The binder, a nanobody, covers a surface of muconolactone delta-isomerase from Amycolatopsis acidiphila where a helix with acidic and hydrophobic side chains leads through a loop into a strand. All structures and binding effects described here are computational predictions, not measurements.

Target sequence: MEFLVRQQNNTPPEEREALRPKERARAQELREAGILVKIWRVLGSTDSIALYEAADADALHEALLSLPTARWMKFQVEPLVTHPQEKKT

Starting nanobody: QVQLVESGGGVVQPGRSLRLSCAASGSTATLVRMGWYRQAPGKQRELVASISIASGKTNYADSVKGRFTISRDNSKNTMYLQMNSLKPEDTAVYYCYAFYEEVDAGGRITLFAYWGQGTQVTVSS

A model of the two together, with the target as the first chain:
């Protein structure tokens, strides 16, 4: 199941710098597991939009809470289903 | 304002047990998950255990499976972590967390978490 998530990140600047390598490493782990499909920077902000693949909402919550900066984040979630027009030929 | 009240930490010998508790209060948002992280000095924060409020489904770090049990008292919004067969490597500050969901008038879902201030667990002979 796919979830489109807008991620507000309010991590204090000092903590953000300290956690950047761990954030990058965790994001790579989630990508290799097929959970983090794609991530965009929202232009002109510290916000991101990410596409997640997870079995259910519980699995999504586990992935989000595993982010090193999760304590300073808010997640706006759009659960998605395949649109009928997305049929491959 | 969300308040997370942790208790039950202490100093124990290897092989003994401790029970941590965490009570969540003060939010009008819907609680969807509770759990525990731990962090030892000089180490990364580790997810220990969590429980989904709706499904009751639990999850554990491999390092604690079979020794730790997370549970919840539905009537009190209180979560417990039973820690059996404690080892020196379990020494850490244990943080309770609570994960909430809000749905606005437009149906937008927002998720966010609160963390407790932590309780020290020390396992040494």
């Amino acid at each position: 199941m796919e979830f489109l998530v807008r991620q507000q990140n309010n991590t204090p600047p000092e903590e953000r710098e300290a956690l950047r390598p761990k954030e990058r490493a965790r994001a790579q782990e989630l990508r290799e597991a097929g959970i983090l499909v794609k991530i965009w920077r929202v232009l002109g902000s510290t916000d991101s939009i990410a596409l997640y693949e997870a079995a259910d909402a519980d699995a999504l919550h586990e992935a989000l809470l595993s982010l090193p900066t999760a304590r300073w984040m808010k997640f706006q979630v759009e659960p998605l289903v395949t649109h009928p027009q997305e049929k491959k030929t | 304002q969300v308040q997370l009240v942790e208790s039950g930490g202490g100093v124990v010998q290897p092989g003994r047990s401790l029970r941590l508790s965490c009570a969540a209060s003060g939010s009008t948002a819907t609680l969807v998950r509770m759990g525990w992280y731990r962090q030892a000095p000089g180490k990364q924060r580790e997810l220990v255990a969590s429980i989904s409020i709706a499904s009751g489904k639990t999850n554990y770090a491999d390092s604690v499976k079979g020794r730790f049990t997370i549970s919840r008292d539905n009537s009190k919004n209180t979560m417990y972590l039973q820690m059996n067969s404690l080892k020196p490597e379990d020494t850490a500050v244990y943080y309770c967390y609570a994960f909430y969901e809000e749905v606005d008038a437009g149906g937008r879902i927002t998720l966010f978490a609160y963390w407790g201030q932590g309780t020290q667990v020390t396992v040494s002979s």

Numbering runs sequentially along each chain, without an antibody scheme. Every swap is in the nanobody, and each variant is compared with the template, the best design up to that point.

The first variant has arginine in place of Asn59, which hydrogen-bonds to target Glu62, and tryptophan in place of Ala113, which grazes target Leu65 and Arg71. Computed binding goes down sharply. No reliable pose emerges; either larger side chain might crowd the interface.

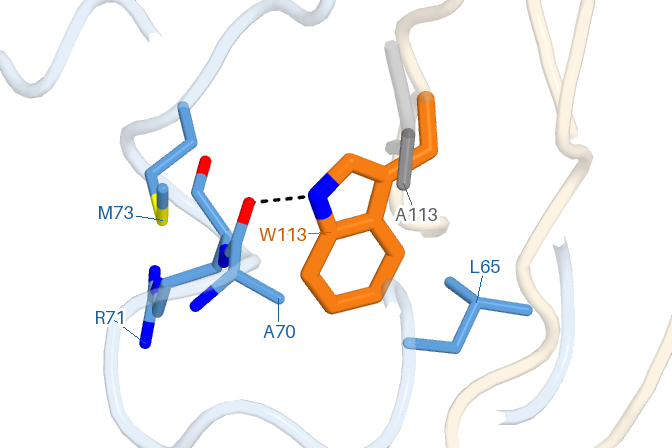
Tryptophan in place of Ala113 near target Leu65, Ala70, Arg71 and Met73, with the old side chain gray, the new one orange and target residues blue. Here and below, any dashes link polar atoms that lie close in one sampled model; the description keeps to bonds found in a majority of the models.

Glutamine in place of Arg33, which forms salt bridges with target Asp58 and Glu62, comes with glutamate in place of Asn59, another partner of Glu62. The pair is predicted to be strongly deleterious. The pose is uncertain, plausibly because a positive charge is removed and a negative one added beside an acidic patch.

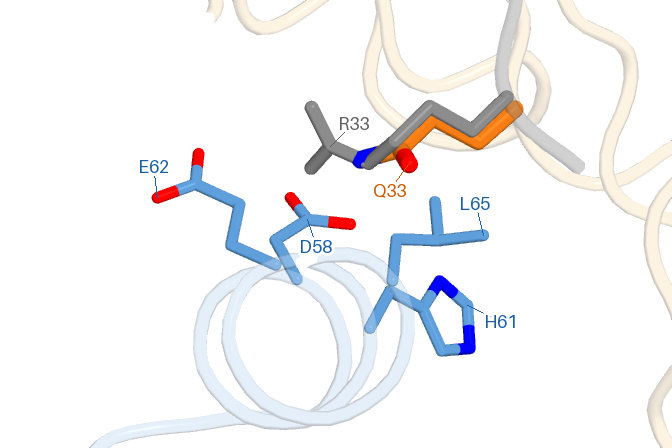
Glutamine in place of Arg33, with target Asp58, His61, Glu62 and Leu65.

Glutamine in place of the salt-bridging Arg33 is next combined with leucine in place of Phe112, which brushes target Met73 and Lys74. This variant is predicted to bind much more weakly. It has no dependable pose, and the missing charge is a likely, though not isolated, cause.

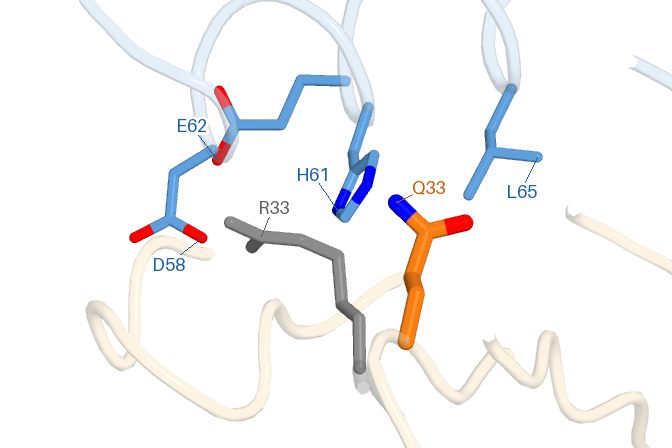
Glutamine in place of Arg33, facing target Asp58, His61, Glu62 and Leu65.

In CDR3, one variant has valine in place of Ile109 and isoleucine in place of Leu111. The old residues pair backbone to backbone with target Val77 and Phe75, respectively; Ile109 also packs against target Val77 and Pro79, and Leu111 against Phe75 and Val77. The modelled interaction gets far weaker. With no settled pose, a poorer fit along the strand is only a conjecture.

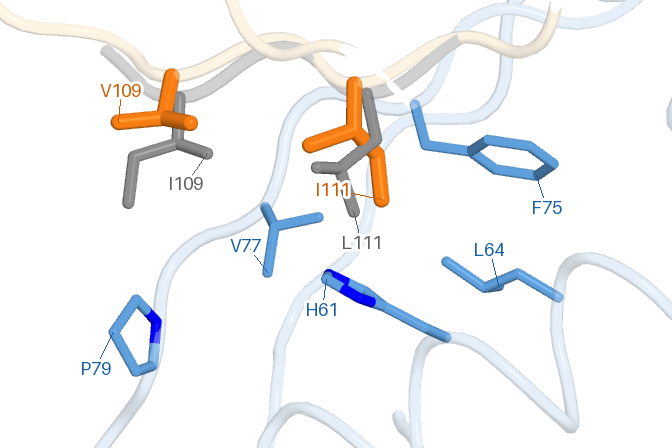
Valine in place of Ile109 and isoleucine in place of Leu111, with target Phe75, Val77 and Pro79.

Leucine in place of Gly106, which has no steady target contact, accompanies leucine in place of Ile109, which lies against target Val77 and Pro79. The combination is predicted to improve binding and becomes the template. Leu106 makes no steady contact, and Leu109 keeps only the backbone bond to Val77. Nanobody Arg33 gains packing against target Asp58 and Glu62, while nanobody Arg45 loses an unfavorable approach to target Arg71 and takes over from nanobody Tyr37 in bonding to the target's Leu65 backbone. These indirect shifts may explain the gain.

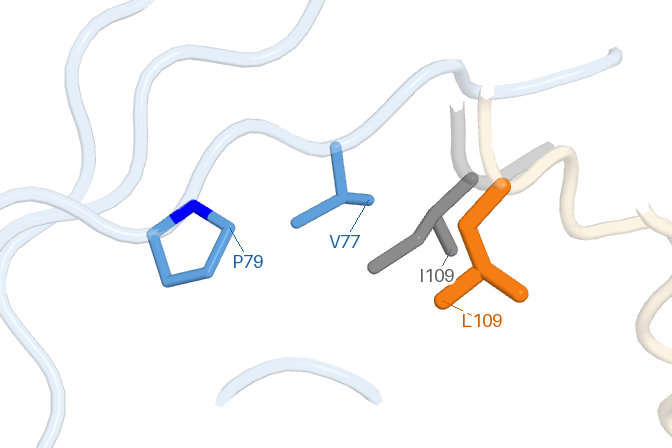
Leucine in place of Ile109, with target Val77 and Pro79.

Lysine in place of Ser50, which hydrogen-bonds to target Glu62, is paired with methionine in place of Phe99, which rests on target His61, Leu65 and Phe75. Computed binding falls steeply. The complex is not reliably modelled; lysine may be too long despite its complementary charge, or methionine may pack less well than a ring.

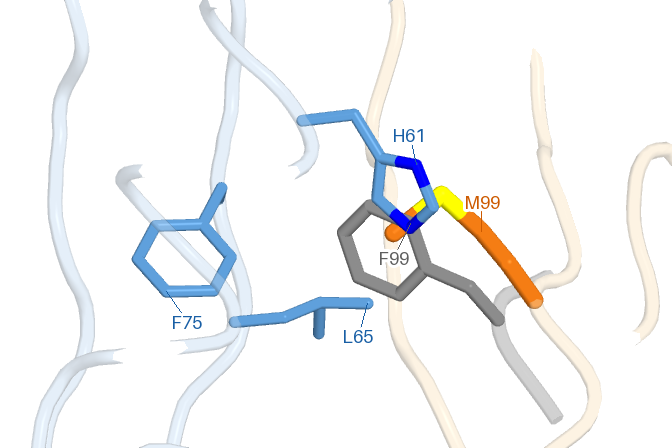
Methionine in place of Phe99, with target His61, Leu65 and Phe75.

Serine in place of Ala113, which lightly touches target Leu65 and Arg71, is tested alone. The swap is predicted to be beneficial and is carried forward. Ser113 hydrogen-bonds to the backbone of target Ala70, nanobody Phe99 gains contact with target Leu64, and nanobody Thr110 loses its packing on target Lys74. The hydroxyl probably anchors CDR3 to the target's loop while adding little bulk.

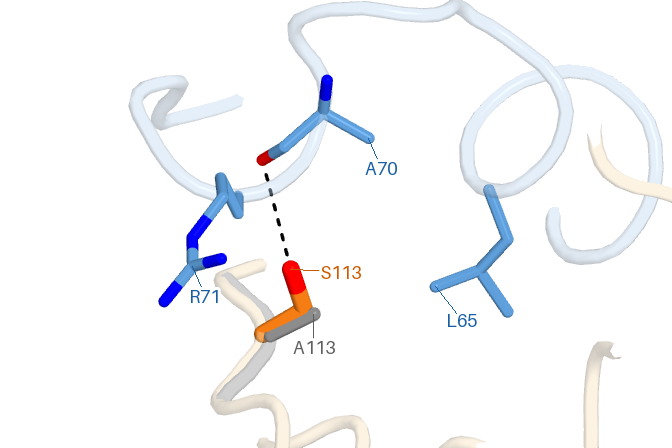
Serine in place of Ala113, with target Leu65, Ala70 and Arg71.

Another variant has tryptophan in place of both Asn59, the partner of target Glu62, and Phe99, which nestles among target His61, Leu64, Leu65 and Phe75. It is predicted to impair binding severely. No trustworthy pose results, and either large ring could exceed the available space.

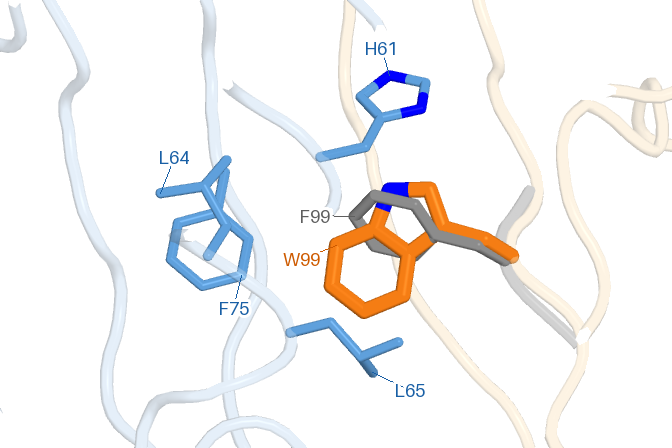
Tryptophan in place of Phe99, with target His61, Leu64, Leu65 and Phe75.

Tyrosine in place of Phe99, in that same largely hydrophobic cluster, comes with glycine in place of Phe112, which skims target Met73 and Lys74. The modelled interaction becomes much weaker. The pose is unresolved; a buried hydroxyl or a more flexible CDR3 could be responsible.

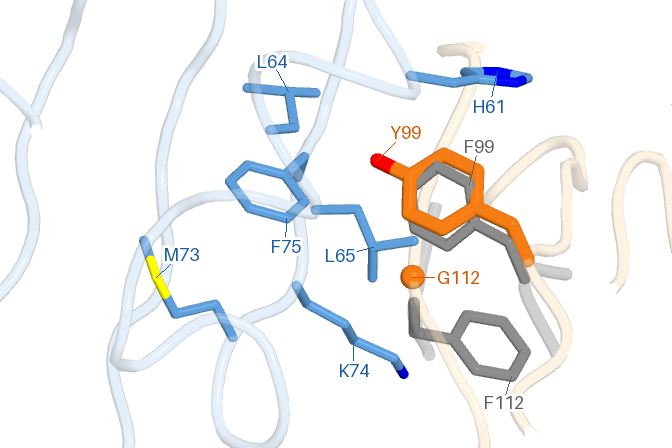
Tyrosine in place of Phe99 and glycine in place of Phe112, with target His61, Leu64, Leu65, Met73, Lys74 and Phe75.

Arginine in place of Ser52, here just touching target Asp58, joins isoleucine in place of Leu111, which packs against target Phe75 and Val77. Computed binding drops a long way. No convincing pose is found; arginine may lack room, or isoleucine's branching may fit the strand poorly.

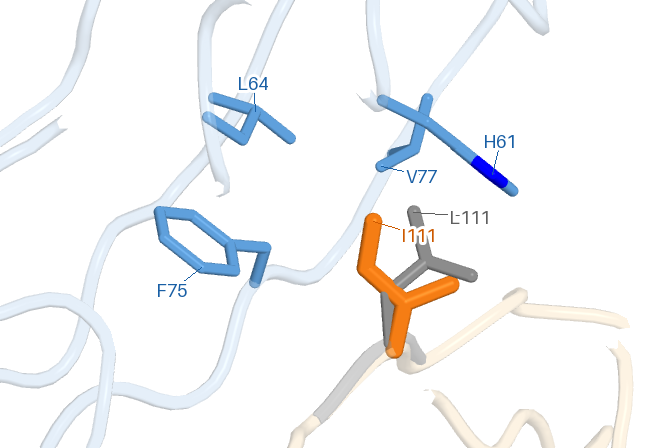
Isoleucine in place of Leu111, with target His61, Leu64, Phe75 and Val77.

Isoleucine in place of Thr30, which has no steady target contact, is combined with glycine in place of Ser55, which grazes target Asp58. The variant is predicted to bind more weakly. Neither new residue holds a contact, so the lost touch on Asp58 offers at most a partial explanation.

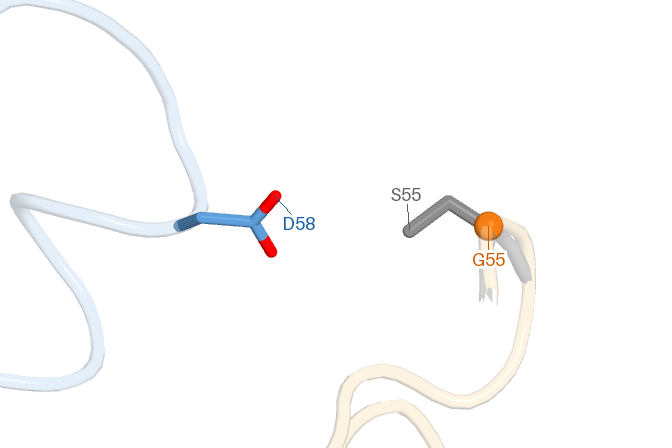
Glycine in place of Ser55, with target Asp58.

Alanine in place of Phe99 and serine in place of Leu111 alter two residues that both pack against target Phe75 and its neighbors. Together they are predicted to be highly deleterious. The pose is indeterminate, consistent with removing much of the hydrophobic contact surface.

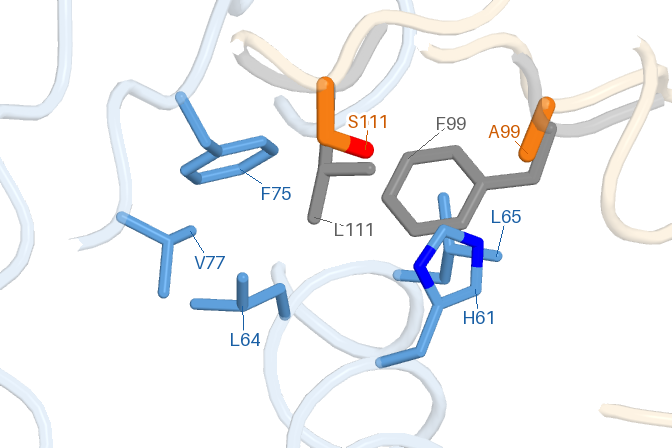
Alanine in place of Phe99 and serine in place of Leu111, with target His61, Leu64, Leu65, Phe75 and Val77.

Glycine in place of Ala29, which lacks steady target contact, comes with isoleucine in place of Leu109, which bonds backbone to backbone with target Val77. Computed binding goes up, and this variant becomes the template. Gly29 has no steady contact either, the restored Ile109 keeps the backbone bond, and nanobody Thr110 again packs against target Lys74. Isoleucine's preference for strands might help, but the two swaps cannot be separated.

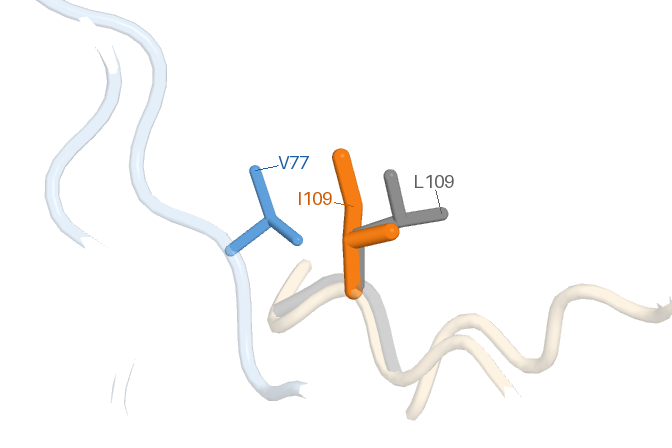
Isoleucine in place of Leu109, with target Val77.

Leucine in place of Ser52, which hydrogen-bonds to target Asp58 in this template, is a single swap. It is predicted to impair binding greatly. Leu52 merely packs against Asp58. Nanobody Arg33 gains a bond to that residue's backbone but loses packing on it and on target Glu62, and nanobody Val32 leaves target His61. A bulky nonpolar group beside the carboxylate probably disturbs the polar network.

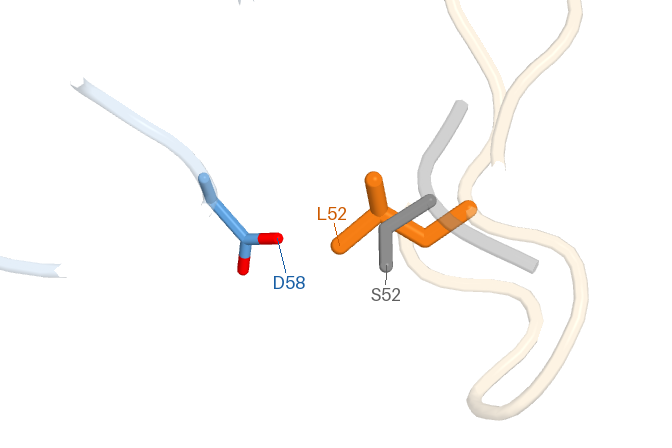
Leucine in place of Ser52, with target Asp58.

Phenylalanine in place of Ser50, a hydrogen-bond partner of target Glu62, accompanies valine in place of Ile109, which pairs with target Val77. The modelled interaction gets far weaker. Val109 retains the backbone bond, whereas Phe50 scarcely reaches Glu62. Among other shifts, nanobody Asn59 loses its bond to Glu62 as nanobody Tyr37 gains one, and nanobody Gln44 leaves target Lys22. Disruption around Glu62 seems the likelier cause.

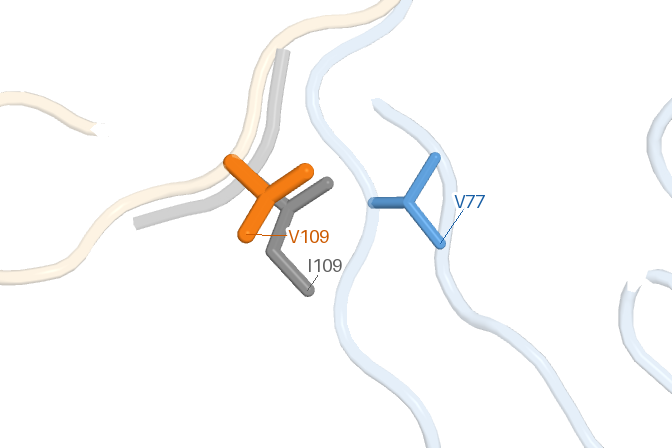
Valine in place of Ile109, with target Val77.

Asparagine in place of Tyr97, which packs against target Leu65, is paired with aspartate in place of Phe112, at the fringe of target Met73 and Lys74. Much weaker binding is predicted. The pose is unreliable; losing either aromatic ring could cost packing at the interface or within the nanobody.

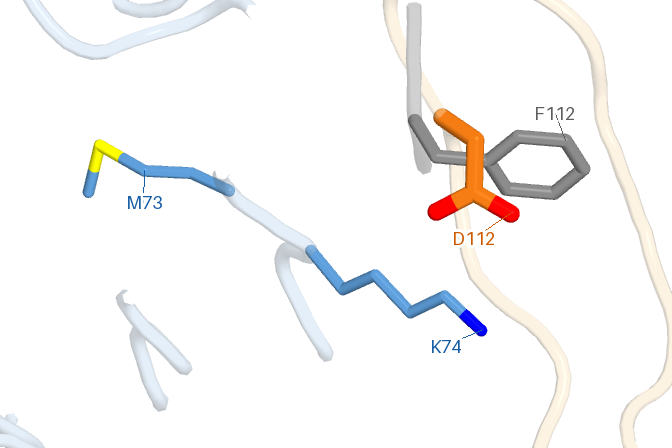
Aspartate in place of Phe112, overlaid on the template's pose, with target Met73 and Lys74.

Aspartate in place of Thr110, which packs against target Lys74, is tested by itself. Computed binding goes down sharply. No credible pose appears, despite the opposite charge nearby. Threonine favors strands more than aspartate does, so the swap may destabilize the backbone pairing on either side.

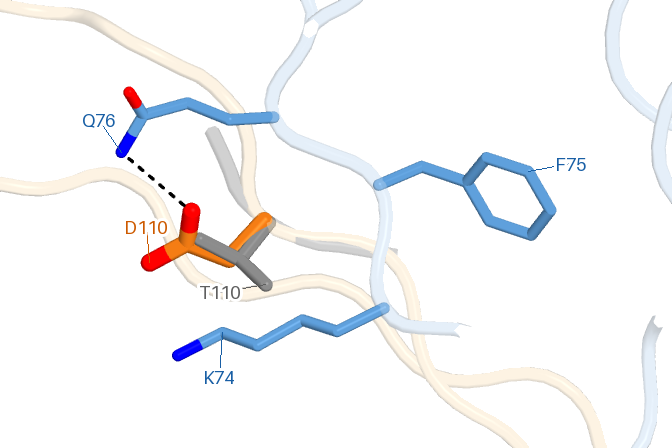
Aspartate in place of Thr110, with target Lys74, Phe75 and Gln76.

The best design overall has glycine in place of Ala29, leucine in place of Gly106 and serine in place of Ala113. It is predicted to bind far more tightly than the starting nanobody, with a confidently modelled interface.

Final nanobody: QVQLVESGGGVVQPGRSLRLSCAASGSTGTLVRMGWYRQAPGKQRELVASISIASGKTNYADSVKGRFTISRDNSKNTMYLQMNSLKPEDTAVYYCYAFYEEVDALGRITLFSYWGQGTQVTVSS

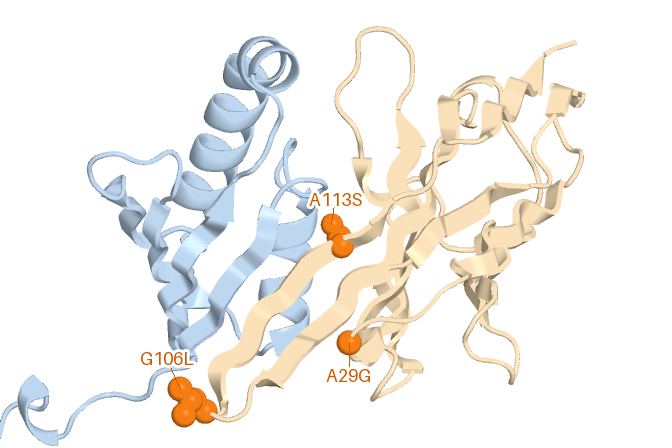
The final complex, with the target pale blue, the nanobody pale orange and side chains that differ from the start as orange spheres.

Against the target's acidic Asp58 and Glu62, the predictions favor a positive nanobody Arg33 supported by the compact polar Ser50, Ser52 and Asn59. The target's His61, Leu64, Leu65, Phe75 and Val77 form a patch suited to aromatic and aliphatic side chains, supplied by nanobody Tyr97, Phe99 and Leu111. Along the target's strand, the models favor backbone pairing through nanobody positions 109 and 111, with threonine between them. At nanobody position 113, they prefer a small hydroxyl that reaches the backbone of target Ala70.

The clearest swaps to avoid are leucine in place of Ser52 and aspartate in place of Thr110, each predicted to be strongly deleterious alone. The predictions also disfavor removing the charge of nanobody Arg33, enlarging Ser50 or Asn59, and replacing Phe99, Leu111 or Phe112, although that evidence comes only from paired swaps.